# Mutating an antibody against a bacterial nucleotidyltransferase domain

The target was a bacterial polymerase beta nucleotidyltransferase domain-containing protein.

Target sequence: MIKTYAVPAIINEKVRKYFEAILPSSEIITVYIFGSQVRGSIQNASDIDIAILFDEPAYKNDPIGTSAPAYLAATRVGLATALETDVTILNTASLEIAYEVITSGICLVNTDEEKKITYEITLRGMYYDFKPFLEEIRSECIASL

Starting antibody Fv, with heavy (HC) and light (LC) chains each numbered sequentially: VH: QVQLVQSGAEVKKPGSSVKVSCKASGGSLSNDLISWVRQAPGQGLEWMGWIFPLDGTTNYAQKFQGRVIITADESSNTAYMELNSLKSEDTAVYYCAKVIIDVDFGPDIQFYLYPDIWGQGTMVTVSS VL: DIVLTQTPLSLPVSLGDQASISCRSSQSLLDSDGNNSLHWYLQKPGQSPKLLIYKVSNRDSGVPDRFSGSGSGTDFTLKISRVEAEDLGVYFCSQQKQLGPHTFGAGTKLELK

A model of the two together, with the target as the first chain:
């Protein structure tokens, strides 16, 4: 097997190392991996799902400038692992995707524990408020069959 | 501006090995992607492989797999290319080059790789 | 591997002429963003290659506007509107599509008649 997928531990170490290399000049709060690579399911060409939380004021002030170093780091990870990478910006992600990241993902980089905890608690609270509504709608749809 | 200075010309016998150095000045190699490309006399360019000096991750062209070893030493800010089991066909100028990783931001990440800054080249002559 | 075929291999010119160099790729270099991973280099005698144009049509810093690139998919062209003495040398197209190997055209020698 000439072109094989990297072992998961190697993927985690590459993500950590390559994102840590840009931290001195970045506004990154957290970096996670999530999705199909974490669940052991591979679909399409996107093999590494990376989610990033930036400092909210910095991201709002300059979304492109704040996120550009992270896209480059993710690209370097893709080159180094011979896998495709996909980037999710948690600052603007949907509630459902962000909830998946913080509950099923793996946090590989954390630069501010207080901001991380605040973000995750807030997101869980928002999702829990919304989830009963979705379950009620789904339940009503199923009952009407 | 990063500048790449390579080691001097070498004359080698068939069956021996050569190790060419590529030292950066005006910037660190740590976050770079370094490619090695050779050019036989009167011939075109041939890609040999690349390295990320940050952790030593390499990718070799299939033709050179098993004969080429590309390394980097962050403390000396130097990349190296070693080519083993030399033959007369390996007579060439060997270049190192810093590769631009040009990232197109969007829903899908697209990137484009192209060497920008080249070393001056190192002539390696293989003759009996 | 993606093969790049350049024509002509030799291009004799007089100073002031327009020059046109073709590069044809064995596979499409067009991606989903509408960009093509095709680049142009000039190698003057005794020198290392120098980047001229990246992603088909973008001139590198310091490259005169008499150089222009065009094309998409499999067919690409480099044009020099008015050849000067400093433009003489060998021109290469190159590509490195995503995770694939880096390949180069065989080169076009721009030389005086």
């Amino acid at each position: 097997m000439i072109k094989t997928y990297a072992v998961p531990a190697i993927i985690n170490e590459k993500v950590r190392k390559y994102f840590e290399a840009i931290l001195p000049s970045s506004e990154i709060i957290t970096v996670y991996i999530f999705g199909s690579q974490v669940r052991g399911s591979i679909q399409n060409a996107s093999d590494i799902d990376i989610a990033i939380l930036f400092d909210e004021p910095a991201y709002k002030n300059d979304p492109i400038g704040t996120s550009a170093p992270a896209y480059l780091a993710a690209t370097r990870v893709g080159l180094a692992t011979a896998l495709e990478t996909d980037v999710t910006i948690l600052n603007t992600a949907s509630l459902e995707i962000a909830y998946e990241v913080i509950t099923s993902g793996i946090c590989l980089v954390n630069t501010d524990e207080e901001k991380k905890i605040t973000y995750e608690i807030t997101l869980r609270g928002m999702y829990y408020d919304f989830k009963p509504f979705l379950e009620e709608i789904r339940s009503e749809c199923i009952a009407s069959l | 501006q990063v500048q790449l200075v390579q080691s001097g010309a070498e004359v080698k016998k068939p069956g021996s090995s050569v190790k060419v150095s590529c030292k950066a000045s005006g910037g660190s190699l740590s976050n770079d992607l370094i490619s090695w490309v050779r050019q036989a006399p009167g011939q075109g360019l041939e890609w040999m492989g690349w390295i990320f000096p940050l952790d030593g991750t390499t990718n070799y062209a299939q033709k050179f797999q098993g004969r080429v070893i590309i390394t980097a030493d962050e403390s000396s800010n130097t990349a190296y290319m070693e080519l083993n089991s030399l033959k007369s066909e390996d007579t060439a100028v060997y270049y190192c080059a810093k590769v631009i990783i040009d990232v197109d931001f969007g829903p899908d990440i697209q990137f484009y790789l192209y060497p920008d800054i080249w070393g001056q080249g190192t002539m390696v002559t293989v003759s009996s | 591997d993606i093969v790049l075929t350049q024509t002509p291999l030799s291009l004799p010119v007089s100073l002031g002429d327009q020059a046109s160099i073709s590069c044809r790729s064995s596979q499409s270099l067009l991606d989903s963003d509408g960009n093509n991973s095709l680049h142009w280099y000039l190698q003057k005698p005794g020198q290392s290659p120098k980047l001229l144009i990246y992603k088909v049509s973008n001139r590198d810093s310091g490259v005169p506007d008499r150089f222009s690139g065009s094309g998409s998919g499999t067919d690409f062209t480099l044009k020099i509107s008015r050849v000067e003495a400093e433009d003489l040398g060998v021109y290469f197209c190159s590509q490195q599509k995503q995770l694939g190997p880096h390949t180069f055209g065989a080169g076009t020698k721009l030389e005086l008649k």

All structures and binding effects described here came from computation rather than measurement.

## Mutant 1: HC position 108

The first mutation was D to R at position 108, in HC CDR3, where the aspartate had no stable contact with the target. With this mutation, the binder was expected to bind more tightly, and it became the best design so far.

R108 formed salt bridges with target D47, E84 and D86. A long, positive side chain probably suited this acidic cluster better than another negative charge.

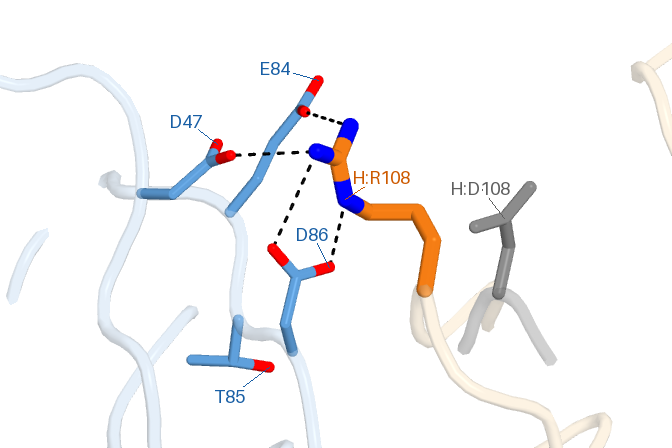
HC D to R at position 108 beside target D47, E84 and D86, with the old side chain gray, the new one orange and target residues blue. Throughout, dashed lines are the polar contacts of just the one model drawn; the text counts only contacts that most of the models share.

## Mutant 2: HC position 52

In HC CDR2, F52 lay against target Y18, R76, L79 and A80. The mutant changed F to L at position 52; predicted target binding was enhanced, and the mutation was carried forward.

Leucine kept only L79 and A80. Nearby, HC D55 gained packing against target K14, while HC L54 lost target A21. The smaller hydrophobic side chain may have let the loop settle more comfortably, though the contacts alone did not explain the gain.

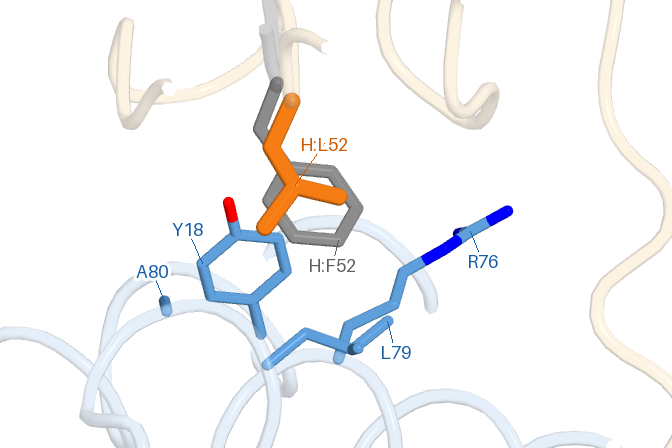
HC F to L at position 52, with target Y18, R76, L79 and A80.

## Mutant 3: HC position 103

Next came V to L at position 103, where the HC CDR3 valine touched Y71, L72 and T75 on a target helix. The variant was predicted to bind on par with the best design so far and was not kept.

Leucine touched the same residues, while a few contacts elsewhere slipped, including a backbone hydrogen bond between HC P107 and target V87. The patch apparently accepted either aliphatic side chain.

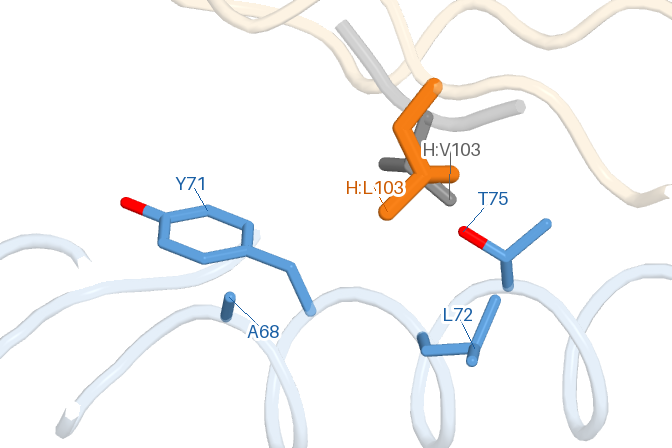
HC V to L at position 103, with target Y71, L72 and T75.

## Mutant 4: HC position 101

HC I101, also in CDR3, rested on target L72, T75, R76 and L79. Changing I to R at position 101 gave what was likely a far poorer binder, and isoleucine stayed.

The complex could not be modelled with confidence. Arginine presumably put a charge on a largely hydrophobic surface, close to the target's own positive R76.

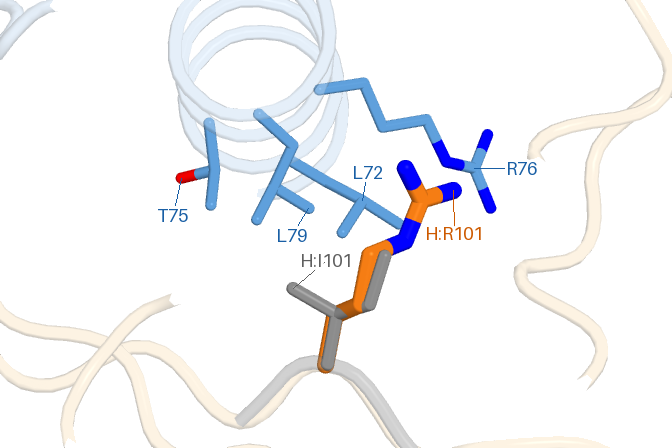
HC I to R at position 101, overlaid on the earlier design's pose, with target L72, T75, R76 and L79.

## Mutant 5: HC position 54

This mutant swapped L to V at position 54, an HC CDR2 site that leaned on target K17 and Y18. Following the mutation, the binder was predicted to hold the target less tightly, so it was dropped.

Valine still reached both residues, but its shorter side chain may have covered the lysine's hydrocarbon stem and the tyrosine ring less fully.

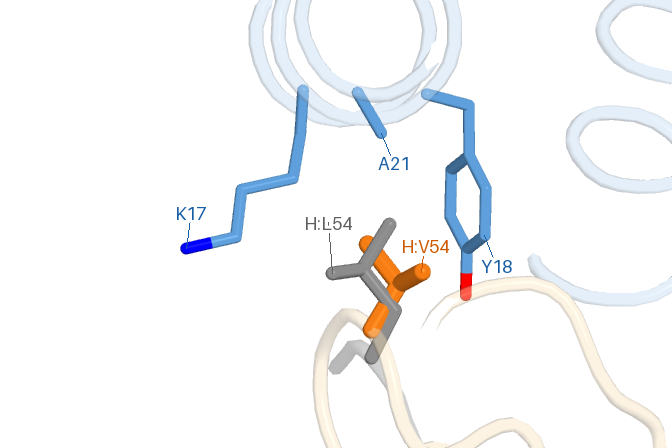
HC L to V at position 54, with target K17, Y18 and A21.

## Mutant 6: HC position 113

HC L113, late in CDR3, touched target L79. With L to P at position 113, the binder was expected to bind less tightly, and leucine was retained.

Proline made no lasting target contact, and HC D55 lost its packing against target K14. Giving up a leucine-to-leucine contact was the likely cost, though proline may also have strained the loop.

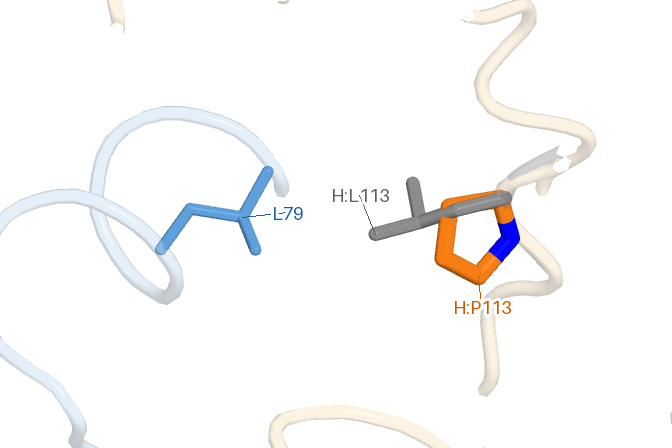
HC L to P at position 113, with target L79.

## Mutant 7: HC position 54

HC L54, lying against target K17 and Y18, was changed again, this time L to A at position 54. Modelled target binding was diminished, and the mutant was set aside.

Alanine touched Y18 and made a backbone hydrogen bond to K17, while HC I109 picked up target T85. As with valine, the result suggested that leucine's bulk mattered here.

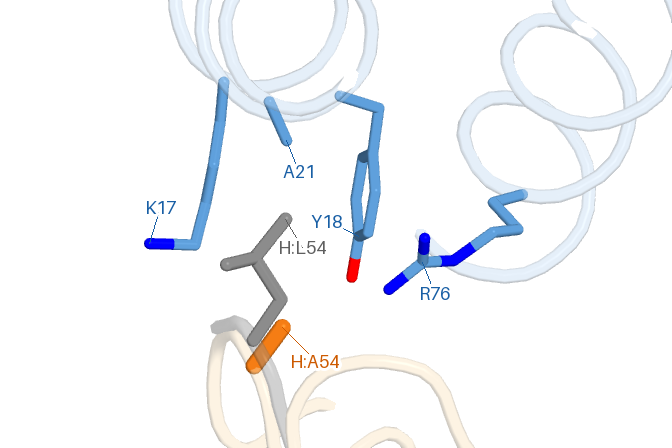
HC L to A at position 54, with target K17, Y18 and A21.

## Mutant 8: HC position 52

The next mutation was L to P at position 52, replacing the HC leucine that sat on target L79 and A80. The variant was predicted to show far weaker binding than the best design so far and was discarded.

Proline only grazed target Y18, and HC T57 also came away from target A80. Unlike phenylalanine or leucine, proline probably could not reach the hydrophobic patch, and it may have distorted CDR2.

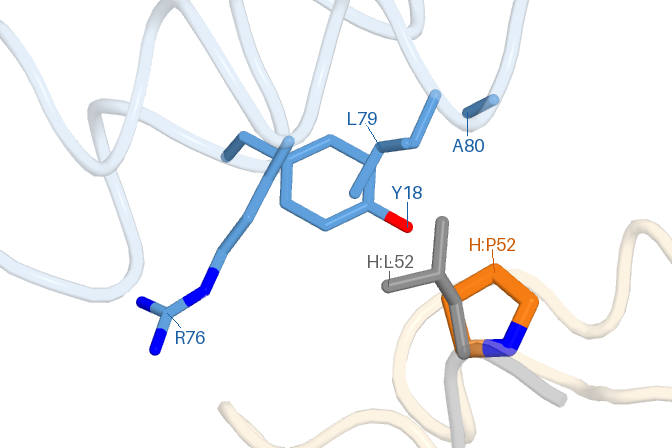
HC L to P at position 52, with target Y18, L79 and A80.

## Mutant 9: HC position 55

HC D55, in CDR2, formed a salt bridge with target K14 and a hydrogen bond to Y18, and lay against both of them and K17. Changing D to T at position 55 made a likely much poorer binder, which was not kept.

Threonine preserved the Y18 interactions but lost both lysines. That pointed to the negative charge as the feature that mattered.

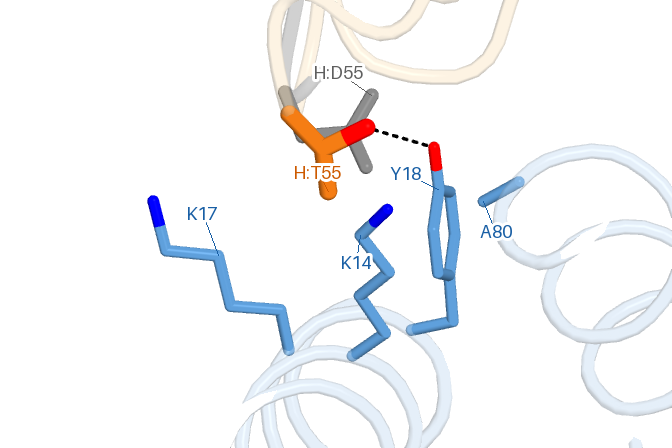
HC D to T at position 55, with target K14, K17 and Y18.

## Mutant 10: HC position 31

In HC CDR1, N31 only brushed target A21 and R76. Following N to Y at position 31, the binder was predicted to bind about as tightly as the best design so far, which stayed unchanged.

Tyrosine settled against A21 and made a backbone hydrogen bond to R76. There seemed to be room for a ring, but the added contacts brought no clear benefit.

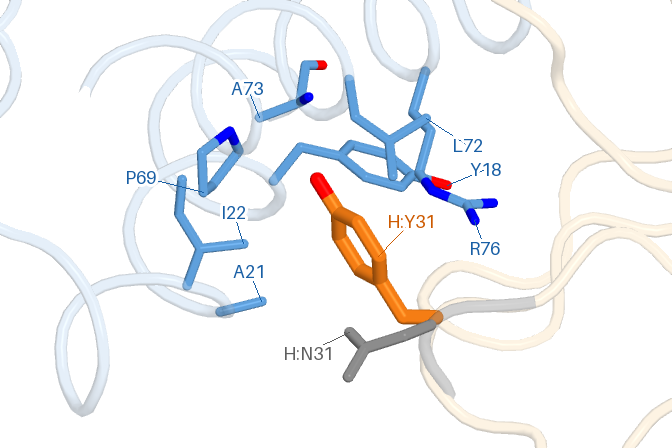
HC N to Y at position 31, with target A21 and R76.

## Mutant 11: HC positions 54, 55, 108 and 109

This mutant combined L to S at position 54, D to V at position 55, R to K at position 108 and I to S at position 109. HC L54 and D55 had engaged target K17 and Y18, with D55 also bridging to K14. HC R108 had paired with the acidic cluster, and I109 had covered target Y71, A74, T75 and V87. With these mutations, the binder was expected to bind far less tightly, and none was kept.

HC K108 preserved the salt bridges, but V55 lost target K14. HC S54 and S109 traded hydrophobic packing for hydrogen bonds to target Y18 and T85, respectively. No single mutation could be blamed, although the losses at 54 and 55 echoed earlier mutants.

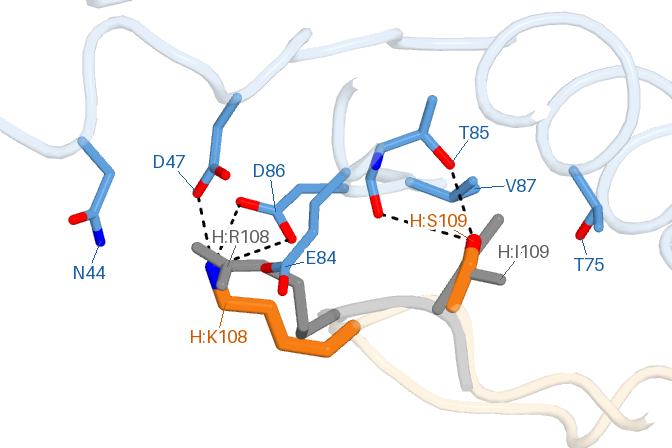
HC I to S at position 109 and R to K at position 108, with target D47, E84, T85, D86 and V87.

## Mutant 12: HC position 111

HC F111, in CDR3, covered target T75 and L79. The mutant carried F to P at position 111; predicted target binding was roughly preserved, and phenylalanine stayed.

Proline kept T75 but lost L79, and HC V103 lost target T75. Meanwhile, LC Q98 met target L79 and HC I109 gained target T85, which may have compensated.

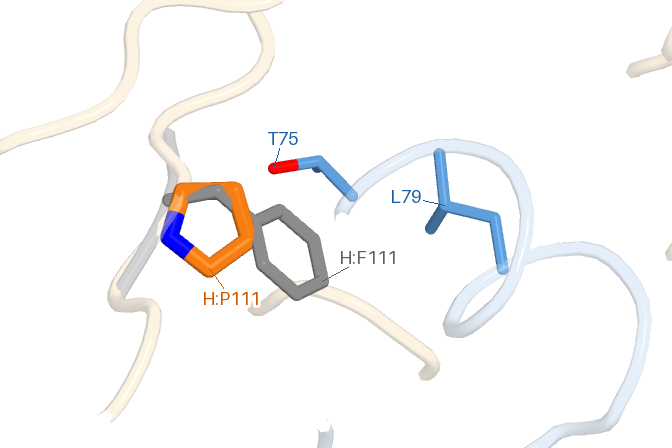
HC F to P at position 111, with target T75 and L79.

## Mutant 13: HC position 55

Here the mutation was D to K at position 55, at the HC aspartate that engaged target K14, K17 and Y18. The variant was expected to show much weaker binding than the best design so far and was dropped.

No reliable binding pose emerged. Reversing the charge probably turned attraction to the target's lysines into repulsion.

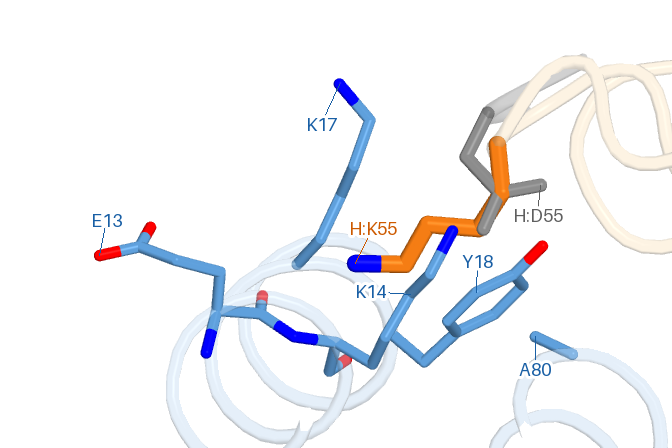
HC D to K at position 55, overlaid on the earlier design's pose, with target K14, K17 and Y18.

## Mutant 14: HC positions 31, 32 and 103, LC position 98

The HC received N to L at position 31, D to L at position 32 and V to L at position 103, and the LC received Q to P at position 98. HC N31 had skimmed target A21 and R76, D32 had skimmed R76, and V103 had touched Y71, L72 and T75. LC Q98, in CDR3, had no consistent target contact. Together, the mutations gave a likely better binder, which became the best design so far.

HC L31 lay against target R76 and made a backbone hydrogen bond to it, while HC L32 had no stable contact. HC L103 held target Y71 and L72, and LC P98 grazed target L79. HC L54 regained target A21, though some contacts elsewhere faded. The position 103 mutation had made little difference alone, and the gain could not be assigned to any one change.

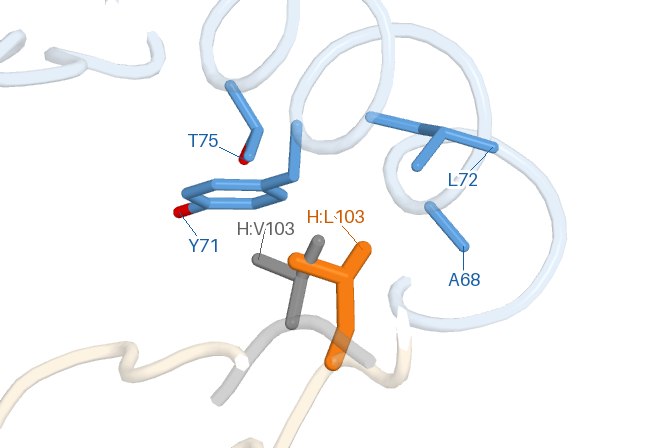
HC V to L at position 103, with target A68, Y71, L72 and T75.

## Mutant 15: HC positions 31, 55, 105 and 111

This mutant combined L to Y at position 31, D to P at position 55, F to Y at position 105 and F to S at position 111. On the target, HC L31 had contacted R76, D55 had held K14 and Y18, F105 had covered A68 and Y71, and F111 had covered T75 and L79. Following these mutations, the binder was predicted to bind far less tightly, and the set was discarded.

The antibody could not be placed confidently on the target. Losing HC D55 was a plausible cause, but the other mutations may have contributed.

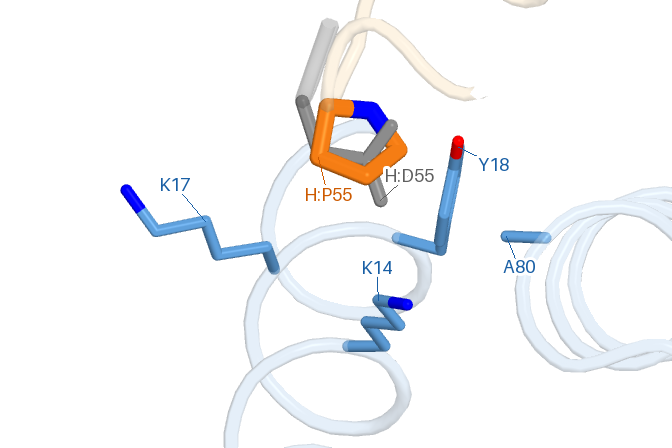
HC D to P at position 55, with target K14, K17 and Y18.

## Mutant 16: HC position 55

HC D55 still had its salt bridge to target K14 and its hydrogen bond to Y18. With D to Y at position 55, the binder was expected to bind much less tightly, so aspartate stayed.

Tyrosine spread across target E13, K14, K17 and Y18 but made neither polar interaction, and HC L54 lost target A21. Broader packing apparently could not replace the charge pair.

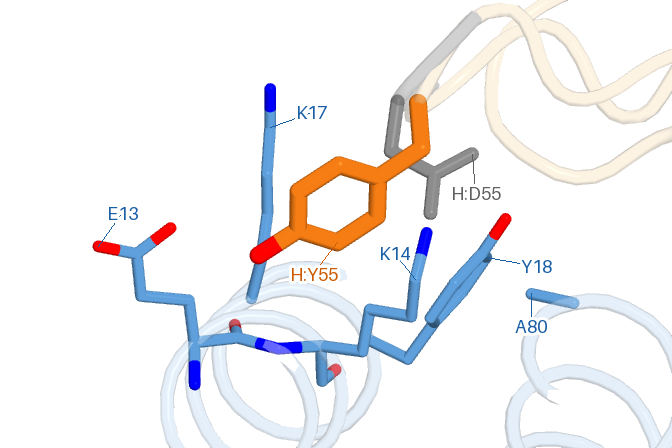
HC D to Y at position 55, with target E13, K14, K17 and Y18.

## What this target wants from a binder

The best design overall was mutant 14, which also carried HC R108 and L52. It was predicted to bind far better than the starting antibody, with a confidently modelled interface.

Final sequence: VH: QVQLVQSGAEVKKPGSSVKVSCKASGGSLSLLLISWVRQAPGQGLEWMGWILPLDGTTNYAQKFQGRVIITADESSNTAYMELNSLKSEDTAVYYCAKVIIDLDFGPRIQFYLYPDIWGQGTMVTVSS VL: DIVLTQTPLSLPVSLGDQASISCRSSQSLLDSDGNNSLHWYLQKPGQSPKLLIYKVSNRDSGVPDRFSGSGSGTDFTLKISRVEAEDLGVYFCSQQKPLGPHTFGAGTKLELK

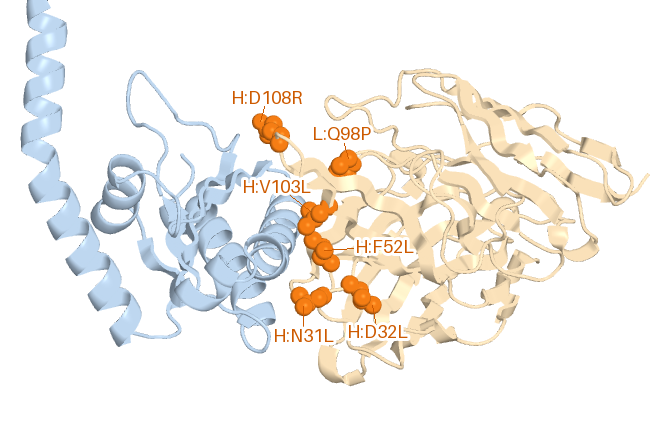
The whole final complex, with the target pale blue, the binder pale orange and side chains that differ from the start as orange spheres.

The predictions favored hydrophobic cover for the target's helical surface from A68 to A80. HC W50, L52, F111 and LC L99 gathered around target L79, while HC I101, L103, F105 and I109 covered the stretch around Y71 and L72. Leucine was preferred at HC 52, 54 and 113, whereas HC 31, 103 and 111 tolerated some variation.

They also favored complementary charges: aspartate at HC 55 for target K14 and Y18, and arginine at HC 108 for the acidic cluster, where the salt bridge to E84 persisted in the final model. Every mutant that replaced HC D55 fared far worse in the predictions. The other changes to avoid were arginine at HC 101, smaller side chains at HC 54, and proline at HC 52 or 113.